The binder covers a mostly helical surface on an HPt domain-containing protein from Terasakiella. One helix offers leucines and a methionine among basic side chains, and beside it lies a glycine-rich turn where a partner can come close to the backbone.

Target sequence: MTDQSEMLEKLKLLRERFTQRLKDTHTEISTWSGNSHITALIEICHKLAGTAGTYGYGELSVEMKTLELQLIDIKDQDLTDEQALTLYKKAEETIKNALK

Starting minibinder, 66 residues: SLSPEEAGRYWDRFPEILRNYADGRISRAEASREIGEVIDEIARNKPSMDPEELRELRRKLEEILQ

Structure prediction before any mutation:
């Protein structure tokens, strides 16, 4: 009797678990300071670009791929703390927009 | 990466499959096959998608059919 509702609820929870991963990722990035997190940010962007679309977050997937490629292009440069913070905040805002 | 339109198309197919199974319109085996077809289509059309994430999504959807 509740089989359809239970299955659809489980599907909704599956997507909500991914949404929680986005929230946790946003929180992690928001704690970053200095210029030492660029490699970690590339890894986050790569993972989200490869996974977000399967949970219906297509715009996030495209935006993360774009940011990943930008970061790879500059990863070997000596970025200032201010330059790195700008990139962290770009990623934060991208994730925040996907959540609303 | 998937475009917003593509992502929506693929994701929206899963609720339809689950409804058809719950309504008795398709068997568990057919529902499993249809889920696999969606996953295979994603993998085929977007080879940059993480194959481990696609396998994990398929596994989780199969668990829902239980």
């Amino acid at each position: 009797m509740t089989d359809q509702s239970e299955m659809l609820e489980k599907l909704k929870l599956l997507r909500e678990r991914f949404t929680q991963r986005l929230k946790d990722t946003h929180t992690e990035i928001s704690t970053w300071s200095g210029n030492s997190h660029i490699t970690a940010l590339i890894e986050i962007c790569h993972k989200l670009a490869g996974t977000a679309g399967t949970y219906g977050y297509g715009e996030l997937s495209v935006e993360m791929k774009t940011l990943e490629l930008q970061l790879i292009d500059i990863k070997d440069q000596d970025l200032t703390d201010e330059q790195a913070l700008t990139l962290y905040k770009k990623a934060e805002e991208t994730i925040k927009n996907a959540l609303k | 990466s998937l475009s917003p339109e593509e992502a929506g198309r693929y994701w929206d197919r899963f609720p339809e499959i689950l409804r058809n199974y719950a309504d008795g319109r398709i068997s568990r085996a057919e529902a499993s096959r249809e889920i696999g077809e969606v996953i295979d289509e994603i993998a085929r059309n977007k080879p940059s998608m993480d194959p481990e994430e696609l396998r994990e999504l398929r596994r989780k959807l199969e668990e829902i059919l239980q």

All structures and outcomes here are computed predictions of the interface, not measurements.

At the start, the binder's first helix lays W11, F14, P15 and L18 around target L11, while its third helix reaches from target T54 to M7. Each mutant is made from, and compared with, the best design so far, called the template.

Problem: Is it true that A22->I would leave binding to the target unaffected?

Solution: No, binding is predicted to drop. In the binder's first helix, A22 rests against target Q4, but the mutant cannot be placed reliably on the target. A larger, β-branched side chain may not fit so close an approach.

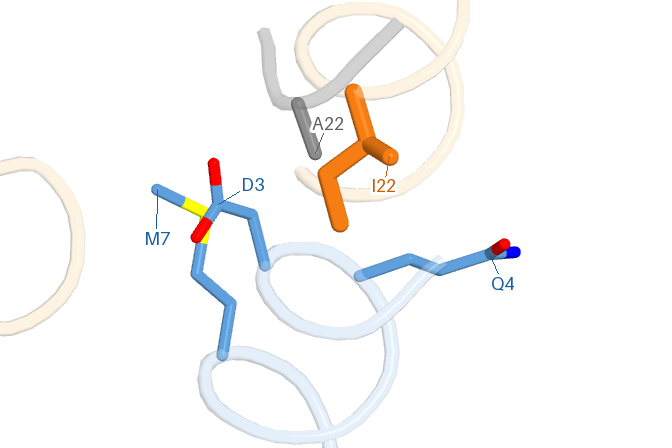
A22->I near target D3, Q4 and M7, with the old side chain gray, the new one orange and target residues blue. The close-ups each come from a single predicted structure, whose polar contacts are dashed; the text follows the consensus of the predictions, so the two can differ.

Problem: Would you expect L57->Y to loosen this binder's hold on the target?

Solution: No, the predicted hold is about the same, and the template stays. L57, in the binder's third helix, touches target T54. The tyrosine instead meets target K65, T66 and L69, hydrogen-bonding to T66. Because the binder sits differently, this does not show that tyrosine fits the original site.

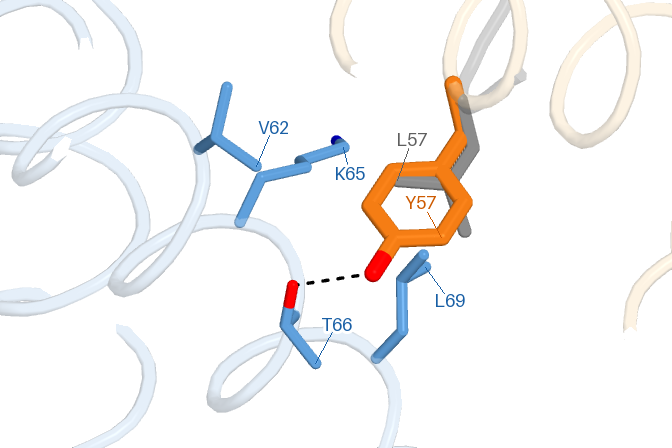
L57->Y with target V62, K65, T66 and L69, the old binder laid onto the new pose.

Problem: Would W11->F be considered an affinity-maturing change?

Solution: No, it sharply erodes predicted affinity. Binder W11 spans target L11 and R15 on one side and T54, Y55 and G56 on the other. With phenylalanine, no dependable binding arrangement emerges. In this template, the larger ring may be needed to bridge those surfaces.

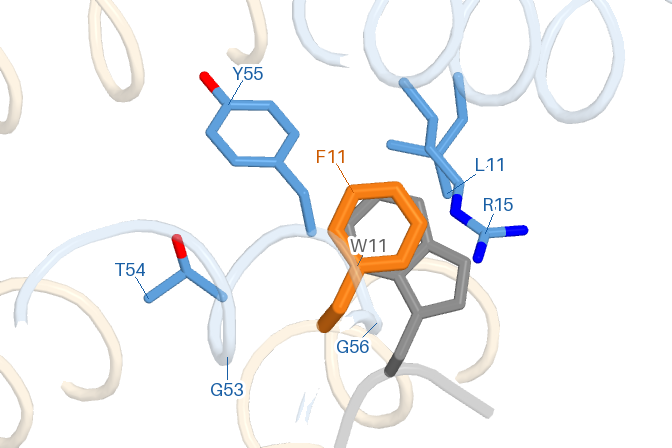
W11->F among target L11, R15, T54, Y55 and G56.

Problem: Is it true that A22->V with I64->M would leave binding unaffected?

Solution: No, computed binding falls steeply. Binder A22 touches target Q4, and I64 in the third helix lies against target M7, K10 and L11. The mutant's position is uncertain. Valine could crowd the first site, or flexible methionine could fill the second less well, but their effects cannot be separated.

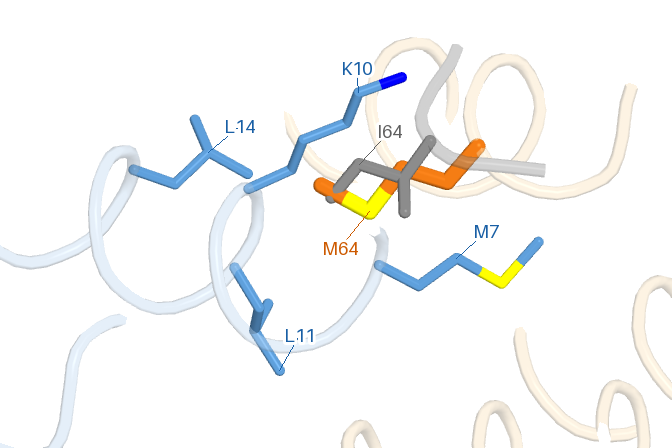
I64->M beside target M7, K10, L11 and L14.

Problem: Would you expect W11->V to loosen the hold?

Solution: Yes, the modelled hold loosens greatly, and the binder finds no convincing position. Valine is hydrophobic but short, and probably cannot reach from target L11 across to Y55 and G56 as tryptophan does.

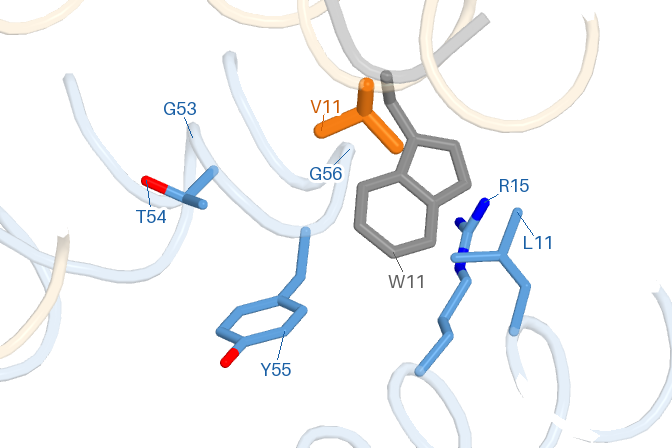
W11->V with target L11, R15, T54, Y55 and G56.

Problem: Would P15->Y count as an affinity-maturing substitution?

Solution: No, predicted affinity is much lower. Binder P15 sits against target L11, and with tyrosine the complex becomes uncertain. Replacing a proline often helps a helix, but a bulky ring may be more than this spot can hold.

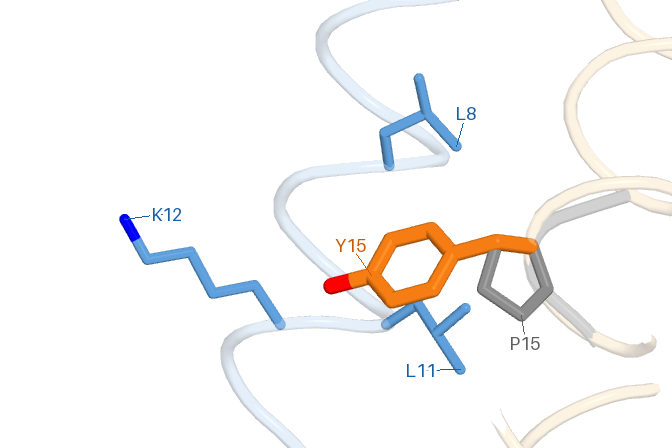
P15->Y near target L8, L11 and K12.

Problem: Is it true that W11->H with K60->V would leave binding unaffected?

Solution: No, binding is expected to drop heavily, with no trustworthy arrangement to inspect. Histidine puts a smaller, more polar ring where tryptophan meets target L11 and Y55. Valine shortens the third-helix side chain that reaches target L14. Either substitution could be responsible.

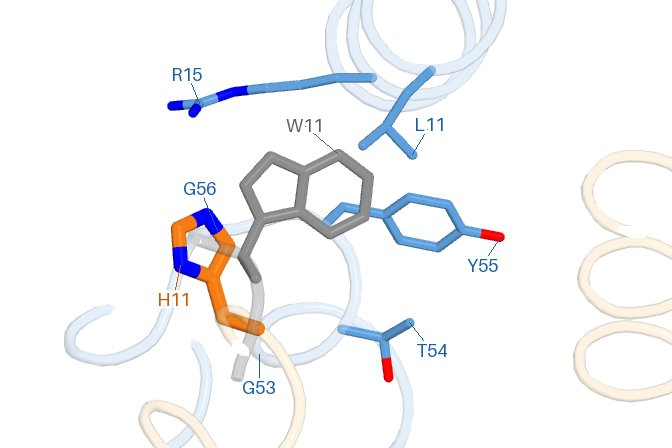
W11->H amid target L11, R15, T54, Y55 and G56.

Problem: Would you expect F14->N to loosen the binder's grip?

Solution: Yes, the predicted grip is far weaker. Binder F14 leans on target L11, and the mutant has no well-defined placement. Small, polar asparagine is probably a poor cover for leucine, and losing the ring may also disturb the binder's own core.

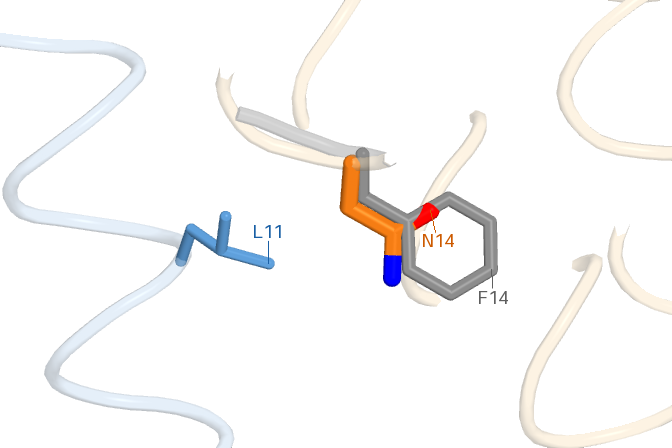
F14->N next to target L11.

Problem: Would K46->E with L57->V be considered affinity-maturing?

Solution: Yes, predicted affinity improves, and this mutant becomes the template. Binder V57 keeps the leucine's contact with target T54 and adds Y55, while binder E53 now touches and hydrogen-bonds to that tyrosine. At binder loop position 46, neither lysine nor glutamate steadily engages the target. The shorter valine may let the third helix settle closer, though neither substitution can be credited alone.

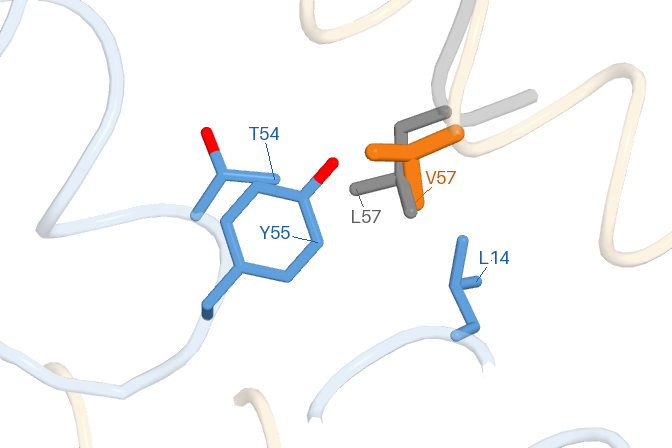
L57->V beside target L14, T54 and Y55.

Problem: Is it true that P15->A would leave binding unaffected?

Solution: No, binding is predicted to rise, and A15 joins the template. Proline presses on target L11, whereas alanine only grazes L8 and L11. Contacts shift along the first helix: binder P4 gains target V62, binder A7 moves from target G56 to G58, and binder Y10 gains target T54. Meanwhile, binder W11 loses target T54 and binder F14 loses target L11. Alanine restores a backbone NH without tyrosine's bulk, which plausibly lets the helix reseat.

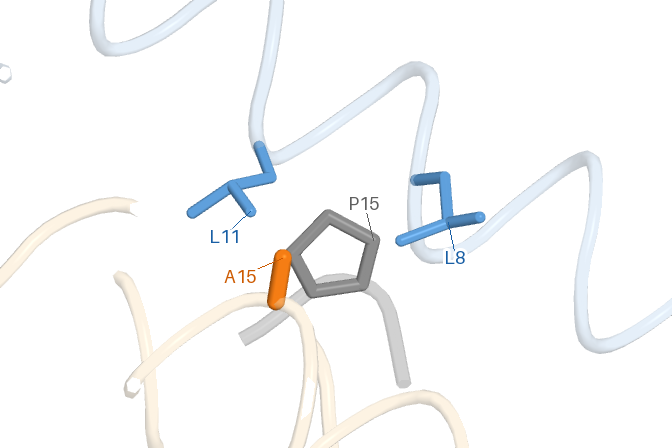
P15->A near target L8 and L11.

Problem: Would you expect S48->T to loosen the hold?

Solution: Yes, the computed hold loosens markedly. In this template, binder loop residue S48 lies against target H46 and hydrogen-bonds to the backbone of target H46 and G50. Threonine merely brushes G50. It keeps a hydroxyl, but its extra methyl probably spoils the close geometry those bonds need.

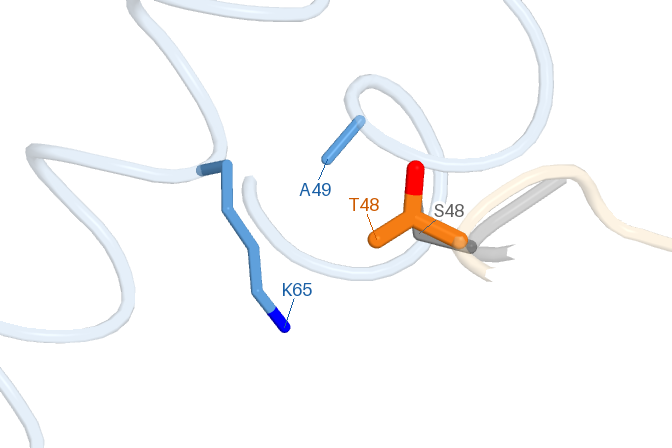
S48->T with target A49 and K65, the old binder laid onto the new pose.

Problem: Would P4->Y be considered an affinity-maturing change?

Solution: No, it strongly erodes modelled affinity. P4, at the start of the binder's first helix, touches target E59 and V62, and tyrosine retains only E59. Proline suits a helix's first turn, and its compact ring seems to fit this surface better.

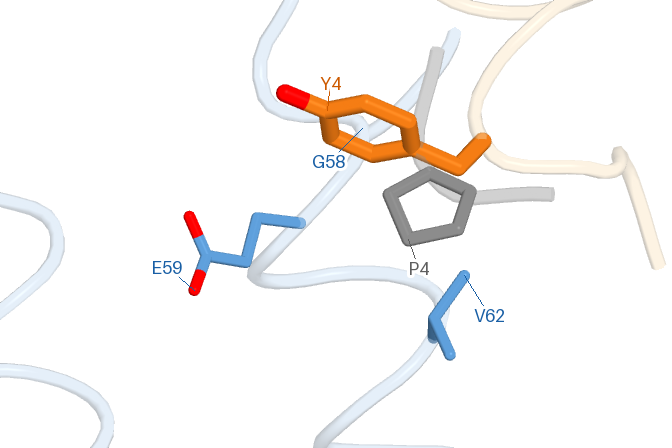
P4->Y beside target G58, E59 and V62.

Problem: Is it true that G8->E with W11->F would leave binding unaffected?

Solution: No, predicted binding drops a long way. Binder G8 skims target G53, G56 and G58, and glutamate skims only G56 and G58. Binder F11 keeps target L11, R15 and Y55 but lacks the tryptophan's contacts with L14 and G56. Elsewhere, binder A7 leaves target G58, binder E46 leaves target G50, and binder S48 loses its bond to target H46. A charged side chain facing the glycine-rich turn may push the partners apart, but this mutant alone cannot assign the blame.

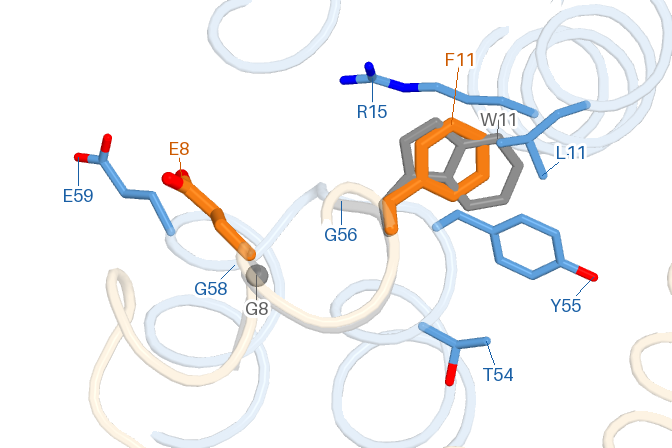
G8->E and W11->F with target L11, R15, Y55, G56, G58 and E59.

Problem: Would you expect E46->L to loosen the binder's hold?

Solution: Yes, the predicted hold is much looser. Binder E46 rests on target G50 in the template, whereas leucine makes only glancing contact with target G53 and V62. The loop shifts, with binder S48 meeting target K65 and binder D50 forming a backbone hydrogen bond with target G50. Binder S48 loses its bond to target H46, and binder Y10 and W11 lose target T54 and G56, respectively. Glutamate may help position the loop near the basic target K65, as leucine could not.

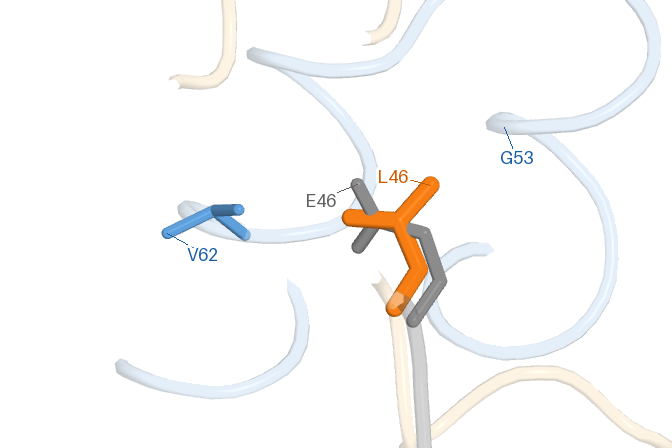
E46->L with target G53 and V62, the old binder laid onto the new pose.

Problem: Would L2->W count as an affinity-maturing substitution?

Solution: No, computed affinity stays about flat, and the template is kept. At the binder's N-terminal end, leucine and tryptophan alike only graze target V62. Extra hydrophobic area seems to offer little where it finds nothing to settle against.

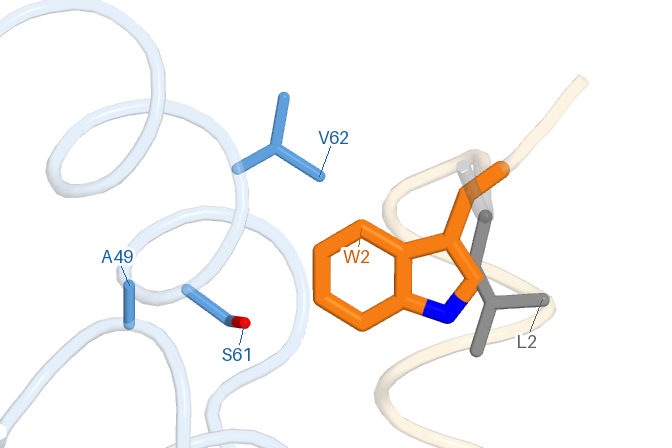
L2->W near target A49, S61 and V62.

Problem: Is it true that L18->I with I64->E would leave binding unaffected?

Solution: No, binding is predicted to fall severely, and the binder's placement becomes unreliable. Binder L18 touches target L11, and binder I64 covers target M7, K10 and L11. Burying glutamate there is probably costly despite the nearby lysine, although β-branching at binder position 18 could also contribute.

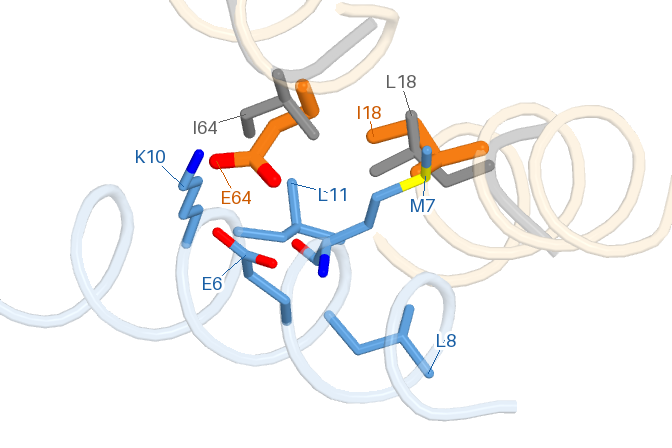
L18->I and I64->E with target M7, L8, K10 and L11, the mutant laid onto the earlier design's pose.

Problem: Would you expect W11->F, alone on the present template, to loosen the hold?

Solution: No, it tightens the predicted hold, and the mutant becomes the template. Binder F11 keeps target L11, R15, Y55 and G56, giving up L14. Binder F14 regains target L11, while binder I64 loses it. The same substitution is very damaging in the starting design, so its effect depends on the intervening changes, perhaps because a reseated helix suits a smaller ring. This result also points to G8->E as the harmful member of the earlier pair.

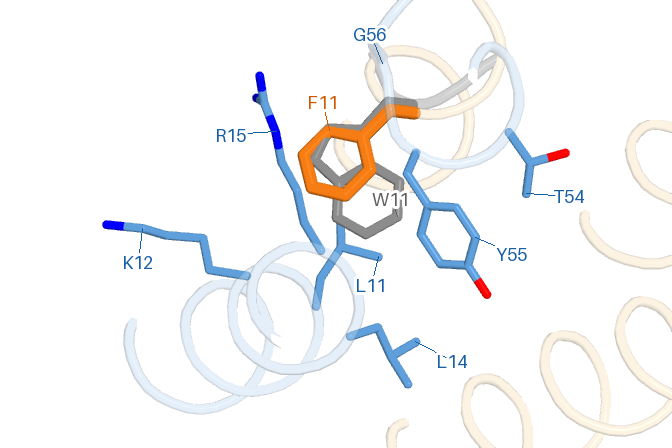
W11->F among target L11, L14, R15, Y55 and G56.

The best design carries W11->F, P15->A, K46->E and L57->V, and is predicted to bind far better than the starting one.

Its sequence: SLSPEEAGRYFDRFAEILRNYADGRISRAEASREIGEVIDEIARNEPSMDPEELREVRRKLEEILQ

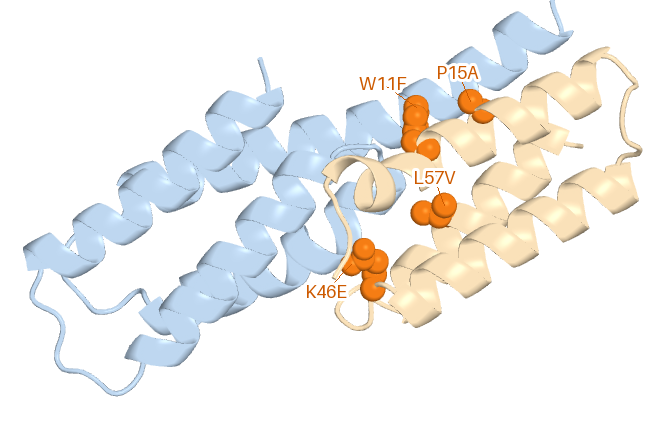
The whole final complex, with the target pale blue, the binder pale orange and the side chains that differ from the start as orange spheres.

What, then, does this target want? The predictions favor hydrophobic cover for target M7 and L11, supplied by binder F11, F14, L18, Y21 and I64. Binder position 11 does best with a hydrophobic aromatic ring reaching to target Y55 and G56: tryptophan in the starting context, phenylalanine in the final one. Nearby, they favor small residues, with alanine at binder positions 15 and 22 and glycine at 8.

Around the glycine-rich turn and its flanking helices, they favor compact binder P4 against target E59 and V62, and binder S48 bonded to the target backbone. Binder V57 and E46 are favored as a pair, the valine against target T54 and Y55 and the glutamate ending in a salt bridge with target K65. Binder E53 adds polar links to target R21 and Y55.

The predictions argue against bulky rings at binder positions 4 and 15, β-branching at 22 and 48, glutamate at 8, leucine at 46, asparagine at 14 and, less certainly, charge at 64. They also suggest retesting a rejected substitution once its neighbors have changed.